An aspartate on a helix of the target, next to an exposed strand, marks the site for this 70-residue minibinder. The target is a restriction endonuclease type IV Mrr domain-containing protein from Candidatus Bathyarchaeota archaeon. Every structure and binding outcome here is computed rather than measured.

Target sequence: MTVQRQILVSLLKLSKQGAFQKELLSKDARVPKGIANEILKKLCQDGICHQKKGIVEATPAQRIKAAVHAIQLGADFERVCNFLEWKEFESLAAEGFKANDYSVKSNFHFTYLGKRWEIDLVASSRPLVICVDCKHWHRGWSKAAIVKTVELQIKRTSALADAFPSVCEKIGLETWKNALFVPTVLSLTQGPFKFHNRVPVVPILKLQNFLNELPANTHLLTRFSIKTTSERQKLTKYLH

Starting design: MYVPFLIRAGNERYFIEAERREGESDEEFYRRVAREVAELLGLDPDTEIQIFNRGADKPLILATLEELLR

Structure prediction before any mutation:
Amino acid sequence: MTVQRQILVSLLKLSKQGAFQKELLSKDARVPKGIANEILKKLCQDGICHQKKGIVEATPAQRIKAAVHAIQLGADFERVCNFLEWKEFESLAAEGFKANDYSVKSNFHFTYLGKRWEIDLVASSRPLVICVDCKHWHRGWSKAAIVKTVELQIKRTSALADAFPSVCEKIGLETWKNALFVPTVLSLTQGPFKFHNRVPVVPILKLQNFLNELPANTHLLTRFSIKTTSERQKLTKYLH
Amino acid sequence: MYVPFLIRAGNERYFIEAERREGESDEEFYRRVAREVAELLGLDPDTEIQIFNRGADKPLILATLEELLR
Repeated sequence: MTVQRQILVSLLKLSKQGAFQKELLSKDARVPKGIANEILKKLCQDGICHQKKGIVEATPAQRIKAAVHAIQLGADFERVCNFLEWKEFESLAAEGFKANDYSVKSNFHFTYLGKRWEIDLVASSRPLVICVDCKHWHRGWSKAAIVKTVELQIKRTSALADAFPSVCEKIGLETWKNALFVPTVLSLTQGPFKFHNRVPVVPILKLQNFLNELPANTHLLTRFSIKTTSERQKLTKYLH
Repeated sequence: MYVPFLIRAGNERYFIEAERREGESDEEFYRRVAREVAELLGLDPDTEIQIFNRGADKPLILATLEELLR
């Protein structure tokens, strides 16, 4: 398990720059050549990478599988994510939401009032709709960058909530009579703020804990509530 | 018959379909819908309320509940 974890981390590191000679894998992981070759053969059989004539490659999808597997084996989450490109980071984040029983729409585009909007991830689990901006910032978060990012995410989330009737089917919420839209920023590493304007800025390492705590703590967060009904049905119900 | 509205009150969005009463002007209709929803939900009298025809870029009404009751 430790050796397999070391090989997976080295695979991610080396494949970031493209195809590489398989001998670099055993050298970088500090694993005996014979053992490294046996693990590599199994990883190829499992579809995590491929090799041809001693050259190893991994597609972005394969790199995400390798990252998930390495993390499951106890690899450092932050280090693994540092070897990913920003689109790969979004894909890993989407898998994190799915593992917590959220339905996820990636790169969700919509038009509202003639303006085009995009949200990196829209993750939903009734009655929550988490609108996520993914920031693949390694280090050097500025306070100004956080403020700008949060303010824009608030605007995107507000627009999505306003557009609910026109977008609900596309995000799988057509049967929902109410929903709570929560703007969120997901980052690679912990920045100087855990919150800004009551919008969570969550490092990917803390995503699981954040999702576990979120349903009980929405009252502490910036959020947009929507409700739908017909006038006659709603007023009759509440006036009795 | 039923007109689809968006009513915004702070961070709340109400998507309601409402029917015009016989003889109601546009303004009377919009104000009644906003007032009834705000009162049903127990909004503070100084809460600002915006009413939109669904898909419109400008509100039909921008008022507080207190102003709507006058």

The binder's second strand pairs with the target from S225 to T229, while binder R8 and R13 form salt bridges with that aspartate, D162. Throughout, residues numbered above 70 are the target's and the rest are the binder's. Each mutant is made from the running best and compared with it, and its mutations are dropped unless stated otherwise.

## Mutant 1

With E12D+F15H+R54E+D57E, predicted affinity is higher, and all four mutations carry forward. On the pairing strand, H15 gives up phenylalanine's contacts with target I226 and T228 but adds a hydrogen bond to the A161 backbone. D12 loses a hydrogen bond to S225, and loop positions 54 and 57 loosen against P165 and L113. Histidine's polar ring may help, though its effect is not isolated.

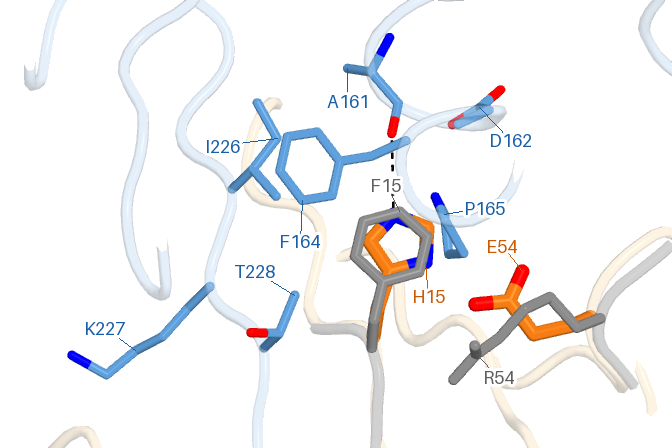
F15H and R54E near A161, D162 and P165, with old side chains gray, new ones orange and target residues blue. The close-ups each come from a single predicted structure, whose polar contacts are dashed; the discussion ignores those that don't recur across predictions.

## Mutant 2

L6N+H15S+E19K+A56M is expected to be a much weaker binder, and it cannot be placed reliably on the target. In the running best, L6 and H15 both rest against D162. Serine is probably too small to replace the ring, but any of the four mutations could contribute.

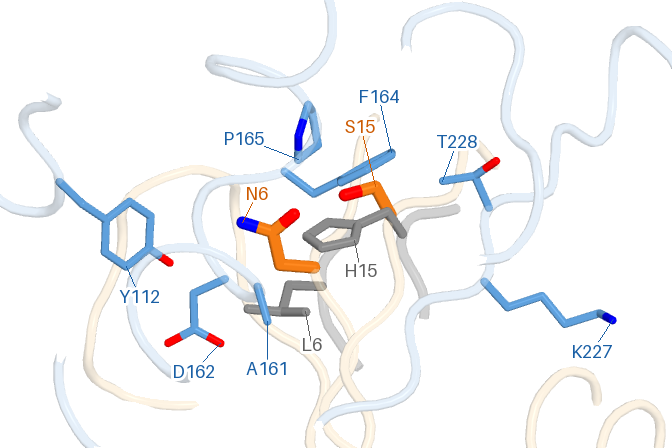
H15S and L6N laid onto the earlier pose, near target A161, D162 and P165.

## Mutant 3

Predicted affinity is far lower for L6I+E17D, with no dependable pose. Strand residue E17 normally hydrogen-bonds to target S230 and forms a salt bridge with R232. The shorter aspartate may fall short of them, or isoleucine's branching may fit poorly against D162.

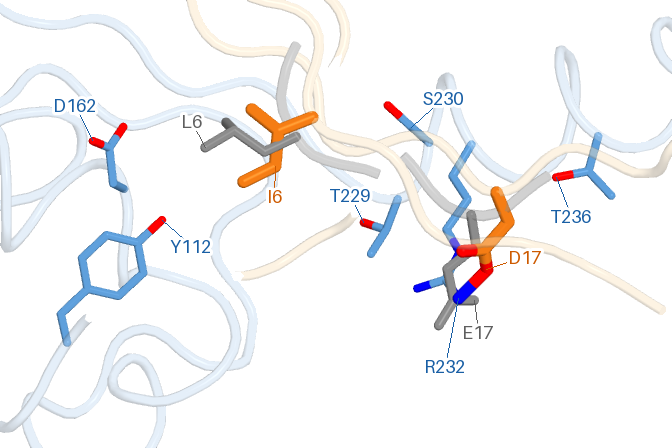
E17D and L6I with target D162, S230 and R232.

## Mutant 4

Y14E alone makes predicted affinity much lower and leaves the binding mode uncertain. The tyrosine lies against target K227 from the pairing strand. An acid might seem a natural partner for lysine, so that contact does not readily explain the loss.

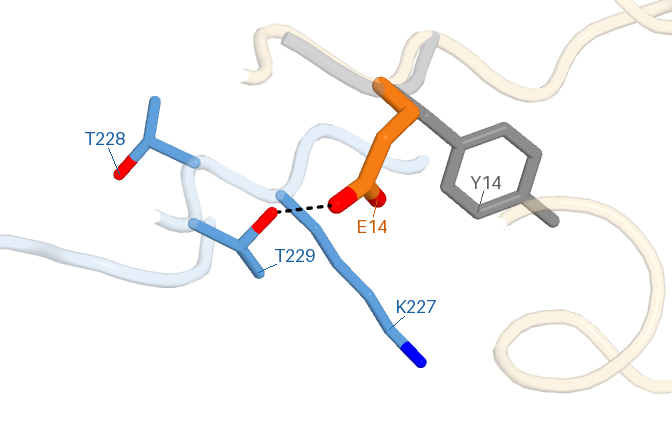
Y14E beside target K227 and T229.

## Mutant 5

A far weaker binder is expected from H15Y+E19R+E36K+E54R, and no trustworthy complex emerges. E36K removes a helix acid near target E231, which looks favorable, but tyrosine may be too bulky for the place H15 occupies beside A161. The effects cannot be separated.

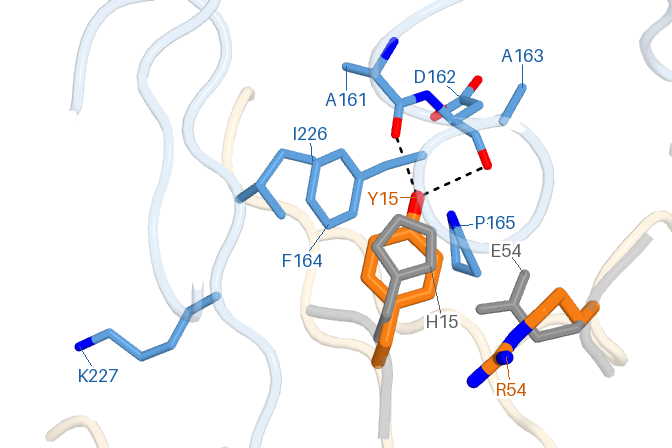
H15Y and E54R near target A161, D162 and P165.

## Mutant 6

For E17F+E54R, predicted affinity is lower. F17 leans on target R232, but the salt bridge, the S230 hydrogen bond and this position's backbone pairing with T229 and E231 all disappear. R54 regains contact with P165, apparently too little compensation.

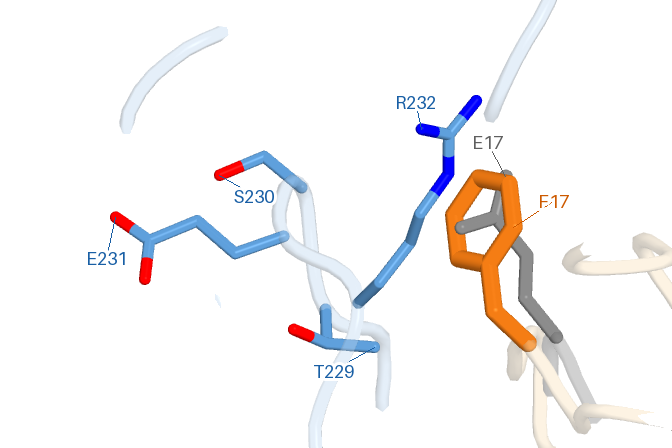
E17F with target T229, S230, E231 and R232.

## Mutant 7

E17F+E36L is expected to be a weaker binder. Here F17 keeps the backbone pairing and sits against target P165, T228 and S230, while L36 meets E231. Both E17F mutants so far lose glutamate's side-chain bonds, suggesting that nonpolar contact is a poor substitute.

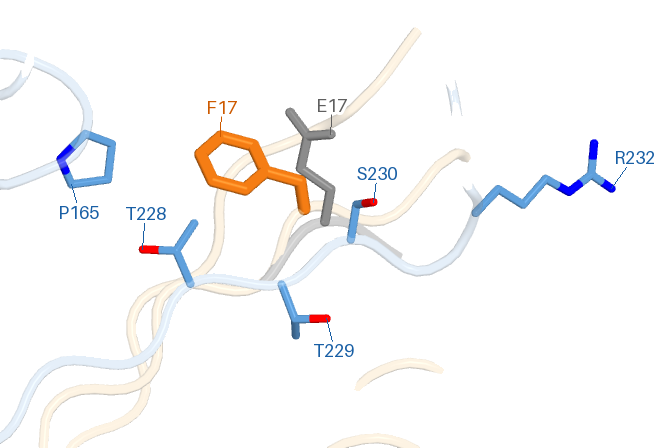
E17F among target P165, T228, S230 and R232.

## Mutant 8

L40E gives higher predicted affinity and joins the running best. Neither side chain at this helix position holds a steady target contact in this comparison. Elsewhere, Y14 gains contact with T229 and H15 loses F164, which leaves the improvement without a clear explanation.

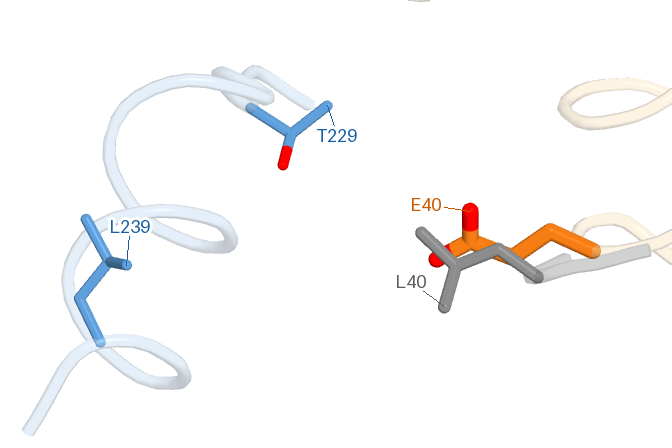
L40E with target T229 and L239.

## Mutant 9

With E19N+E57F, predicted affinity is much lower. Loop position 19 loses its backbone hydrogen bond to target E231, and Y2 also parts from E231. F57 settles against L113, but a looser hold at the strand's end may outweigh that.

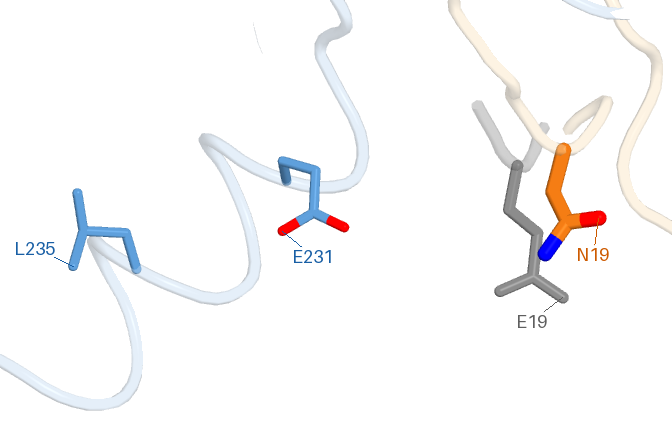
E19N near target E231 and L235.

## Mutant 10

Y2W+N11D+H15F+E17F is expected to be a far weaker binder. The pose shifts, with W2 lying along target R232, Q233 and K234. D11 loses the hydrogen bond to R223, F15 the one to A161, and F17 all of glutamate's polar bonds. Together these losses probably loosen the paired strand.

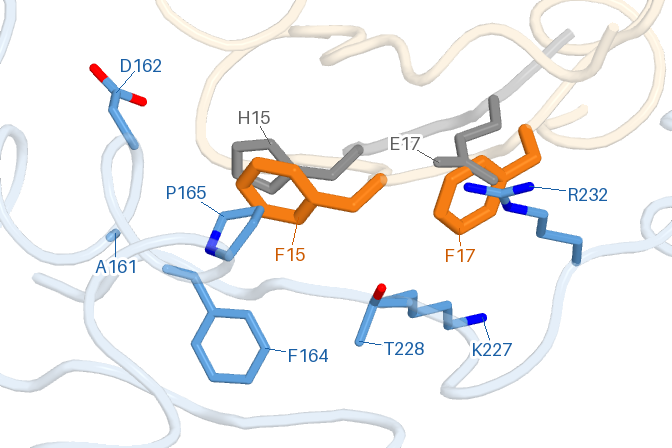
H15F and E17F with target A161, D162, P165 and R232.

## Mutant 11

Predicted affinity is much lower with N11W+D12T+R13E+A18R, and the binder's position is unresolved. R13 normally hydrogen-bonds to target S158 and pairs with the charge of D162, which glutamate would likely repel. Larger side chains at 11 and 18 may also crowd F224 and E231.

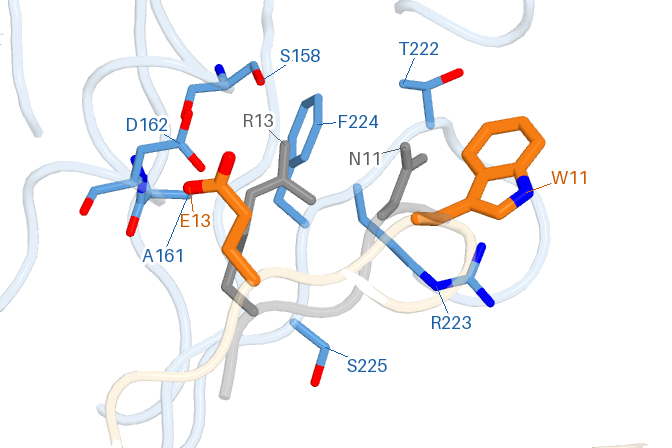
N11W and R13E laid onto the earlier pose, near target S158, D162 and F224.

## Mutant 12

H15F+E17F+P45E+E54R has lower predicted affinity. The phenylalanines touch the target but cannot make the side-chain bonds to A161, S230 and R232. The binder shifts, and Y2 loses E231 and R232. R54 reaches P165, while position 45 has no lasting contact either way.

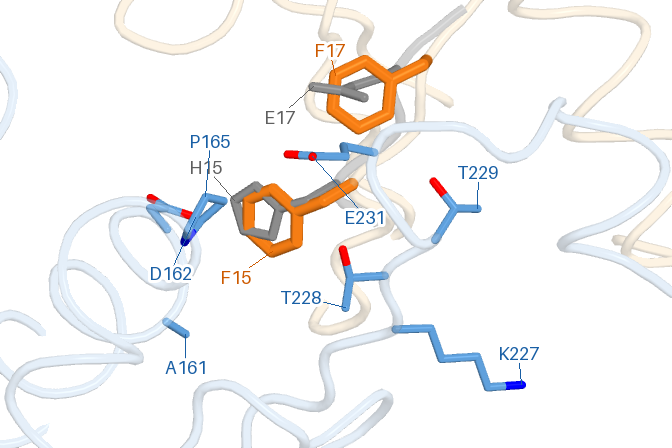
H15F and E17F near target A161, P165 and E231.

## Mutant 13

G55I is expected to make a weaker binder. The loop glycine only grazes target Y112 and L113, and isoleucine merely brushes L113. The loop may need glycine's flexibility, although the contacts say little.

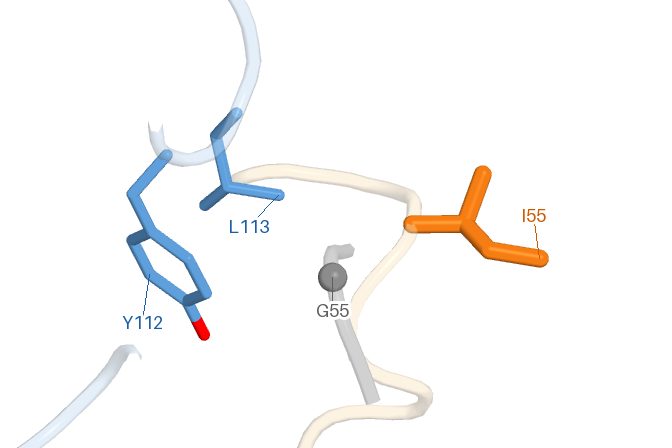
G55I beside target Y112 and L113.

## Mutant 14

Y14W leaves predicted affinity essentially unchanged, so tyrosine stays. Tryptophan keeps the contacts with target K227 and T229 and adds a hydrogen bond to T229. Losses elsewhere, including A18 against E231, may offset that bond.

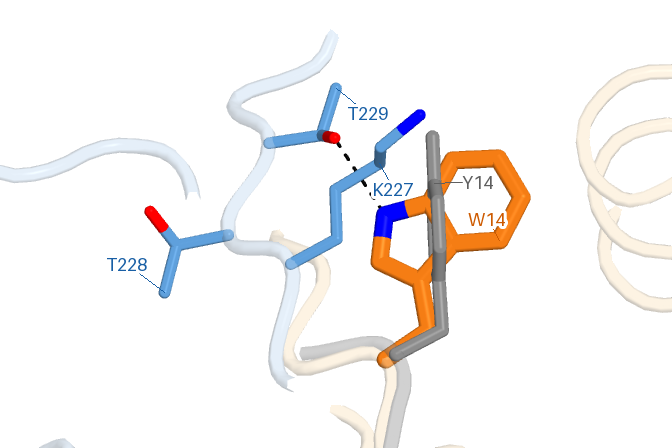
Y14W with target K227 and T229.

## Mutant 15

For E36N+E54V+G55D+A56L, predicted affinity is lower. N36 removes a like charge near target E231, but loop positions 54 to 56 lose their light contacts with Y112, L113, D162 and P165. Replacing G55 may again be part of the cost.

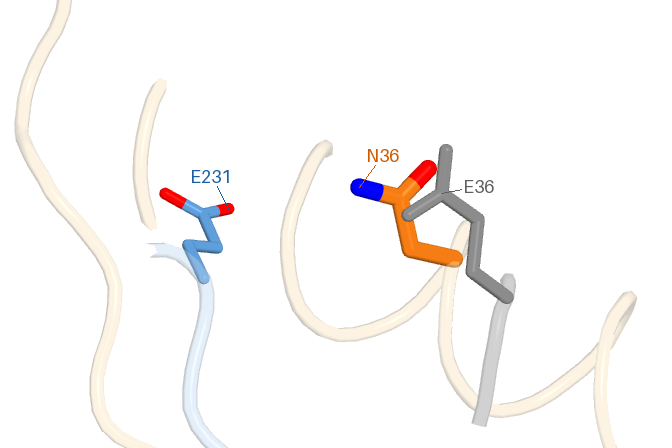
E36N next to target E231.

## Mutant 16

Y14Q+I61L is expected to be a stronger binder and becomes the running best. Q14 still lies against target K227 and hydrogen-bonds to T229, as tryptophan does but with less bulk. Position 61 has no steady target contact, so the neutral amide is the likelier cause, though L61 could act through the fold.

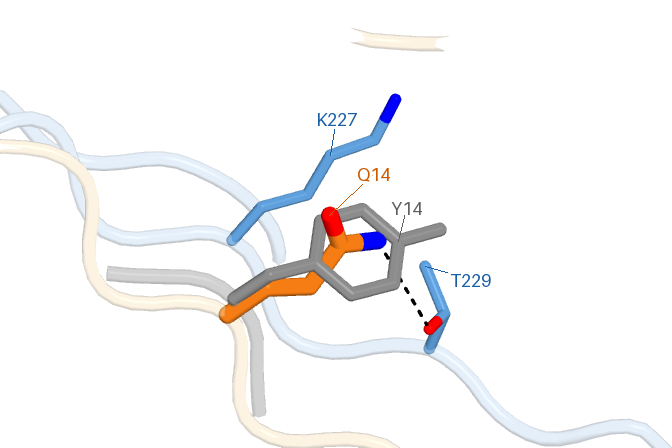
Y14Q with target K227 and T229.

## Mutant 17

With R13K, predicted affinity is far lower, and no reliable pose is found. Lysine keeps the positive charge, so charge alone seems insufficient. Arginine's broad guanidinium group probably lets it engage target S158 and D162 together while the side chain rests against F224 and I226.

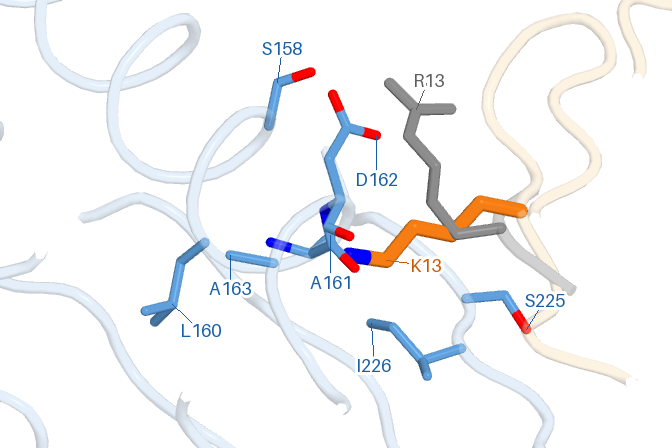
R13K laid onto the earlier pose, near target S158, D162 and I226.

## Mutant 18

Y2Q+G55V is expected to be a much weaker binder. Q2 loses tyrosine's hold on target E231 and R232, and V55 only skims L113. Hydrogen bonds from Q14 and E17 to T229, and from E17 to S230, also vanish. The ring may brace this end of the interface, but losing G55 could contribute too.

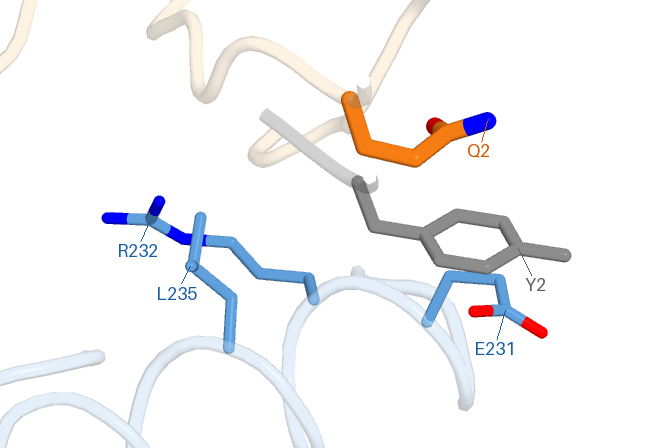
Y2Q near target E231 and R232.

## The final design

The overall best is mutant 16, carrying E12D+Y14Q+F15H+L40E+R54E+D57E+I61L. Its predicted affinity is far higher than the starting design's, and its interface is modelled with confidence. In this complex, binder E40 forms a salt bridge with target K227, a possible reason for the benefit of L40E, and binder R32 forms another with E231.

Final sequence: MYVPFLIRAGNDRQHIEAERREGESDEEFYRRVAREVAEELGLDPDTEIQIFNEGAEKPLLLATLEELLR

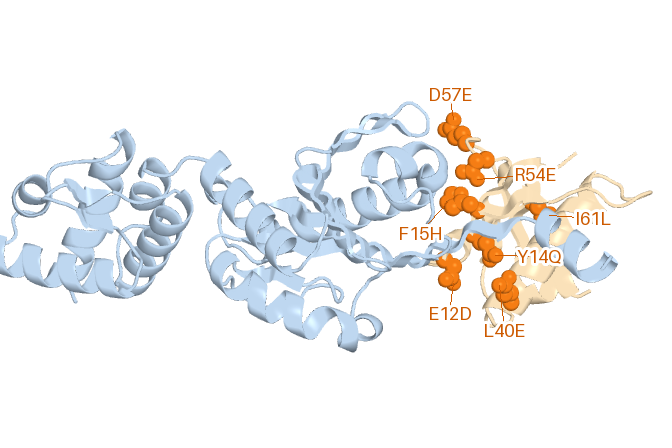
The final complex, with the target pale blue, the binder pale orange and side chains that differ from the start as orange spheres.

The predictions favor a binder strand that pairs with the target backbone from S225 to E231 and carries well-matched polar side chains. These are arginine at 13 for S158 and D162, glutamine at 14 for K227 and T229, histidine at 15 for the A161 backbone, and glutamate at 17 for S230 and R232. Around the strand, they favor tyrosine at 2, glutamate at 40 and glycine at 55. Support for positions 2, 15 and 17, and for glutamine at 14, comes only from combined mutations. They disfavor lysine at 13, an acid at 13 or 14, bulk at 55, and trading the hydrogen-bonding side chains at 15 and 17 for phenylalanine.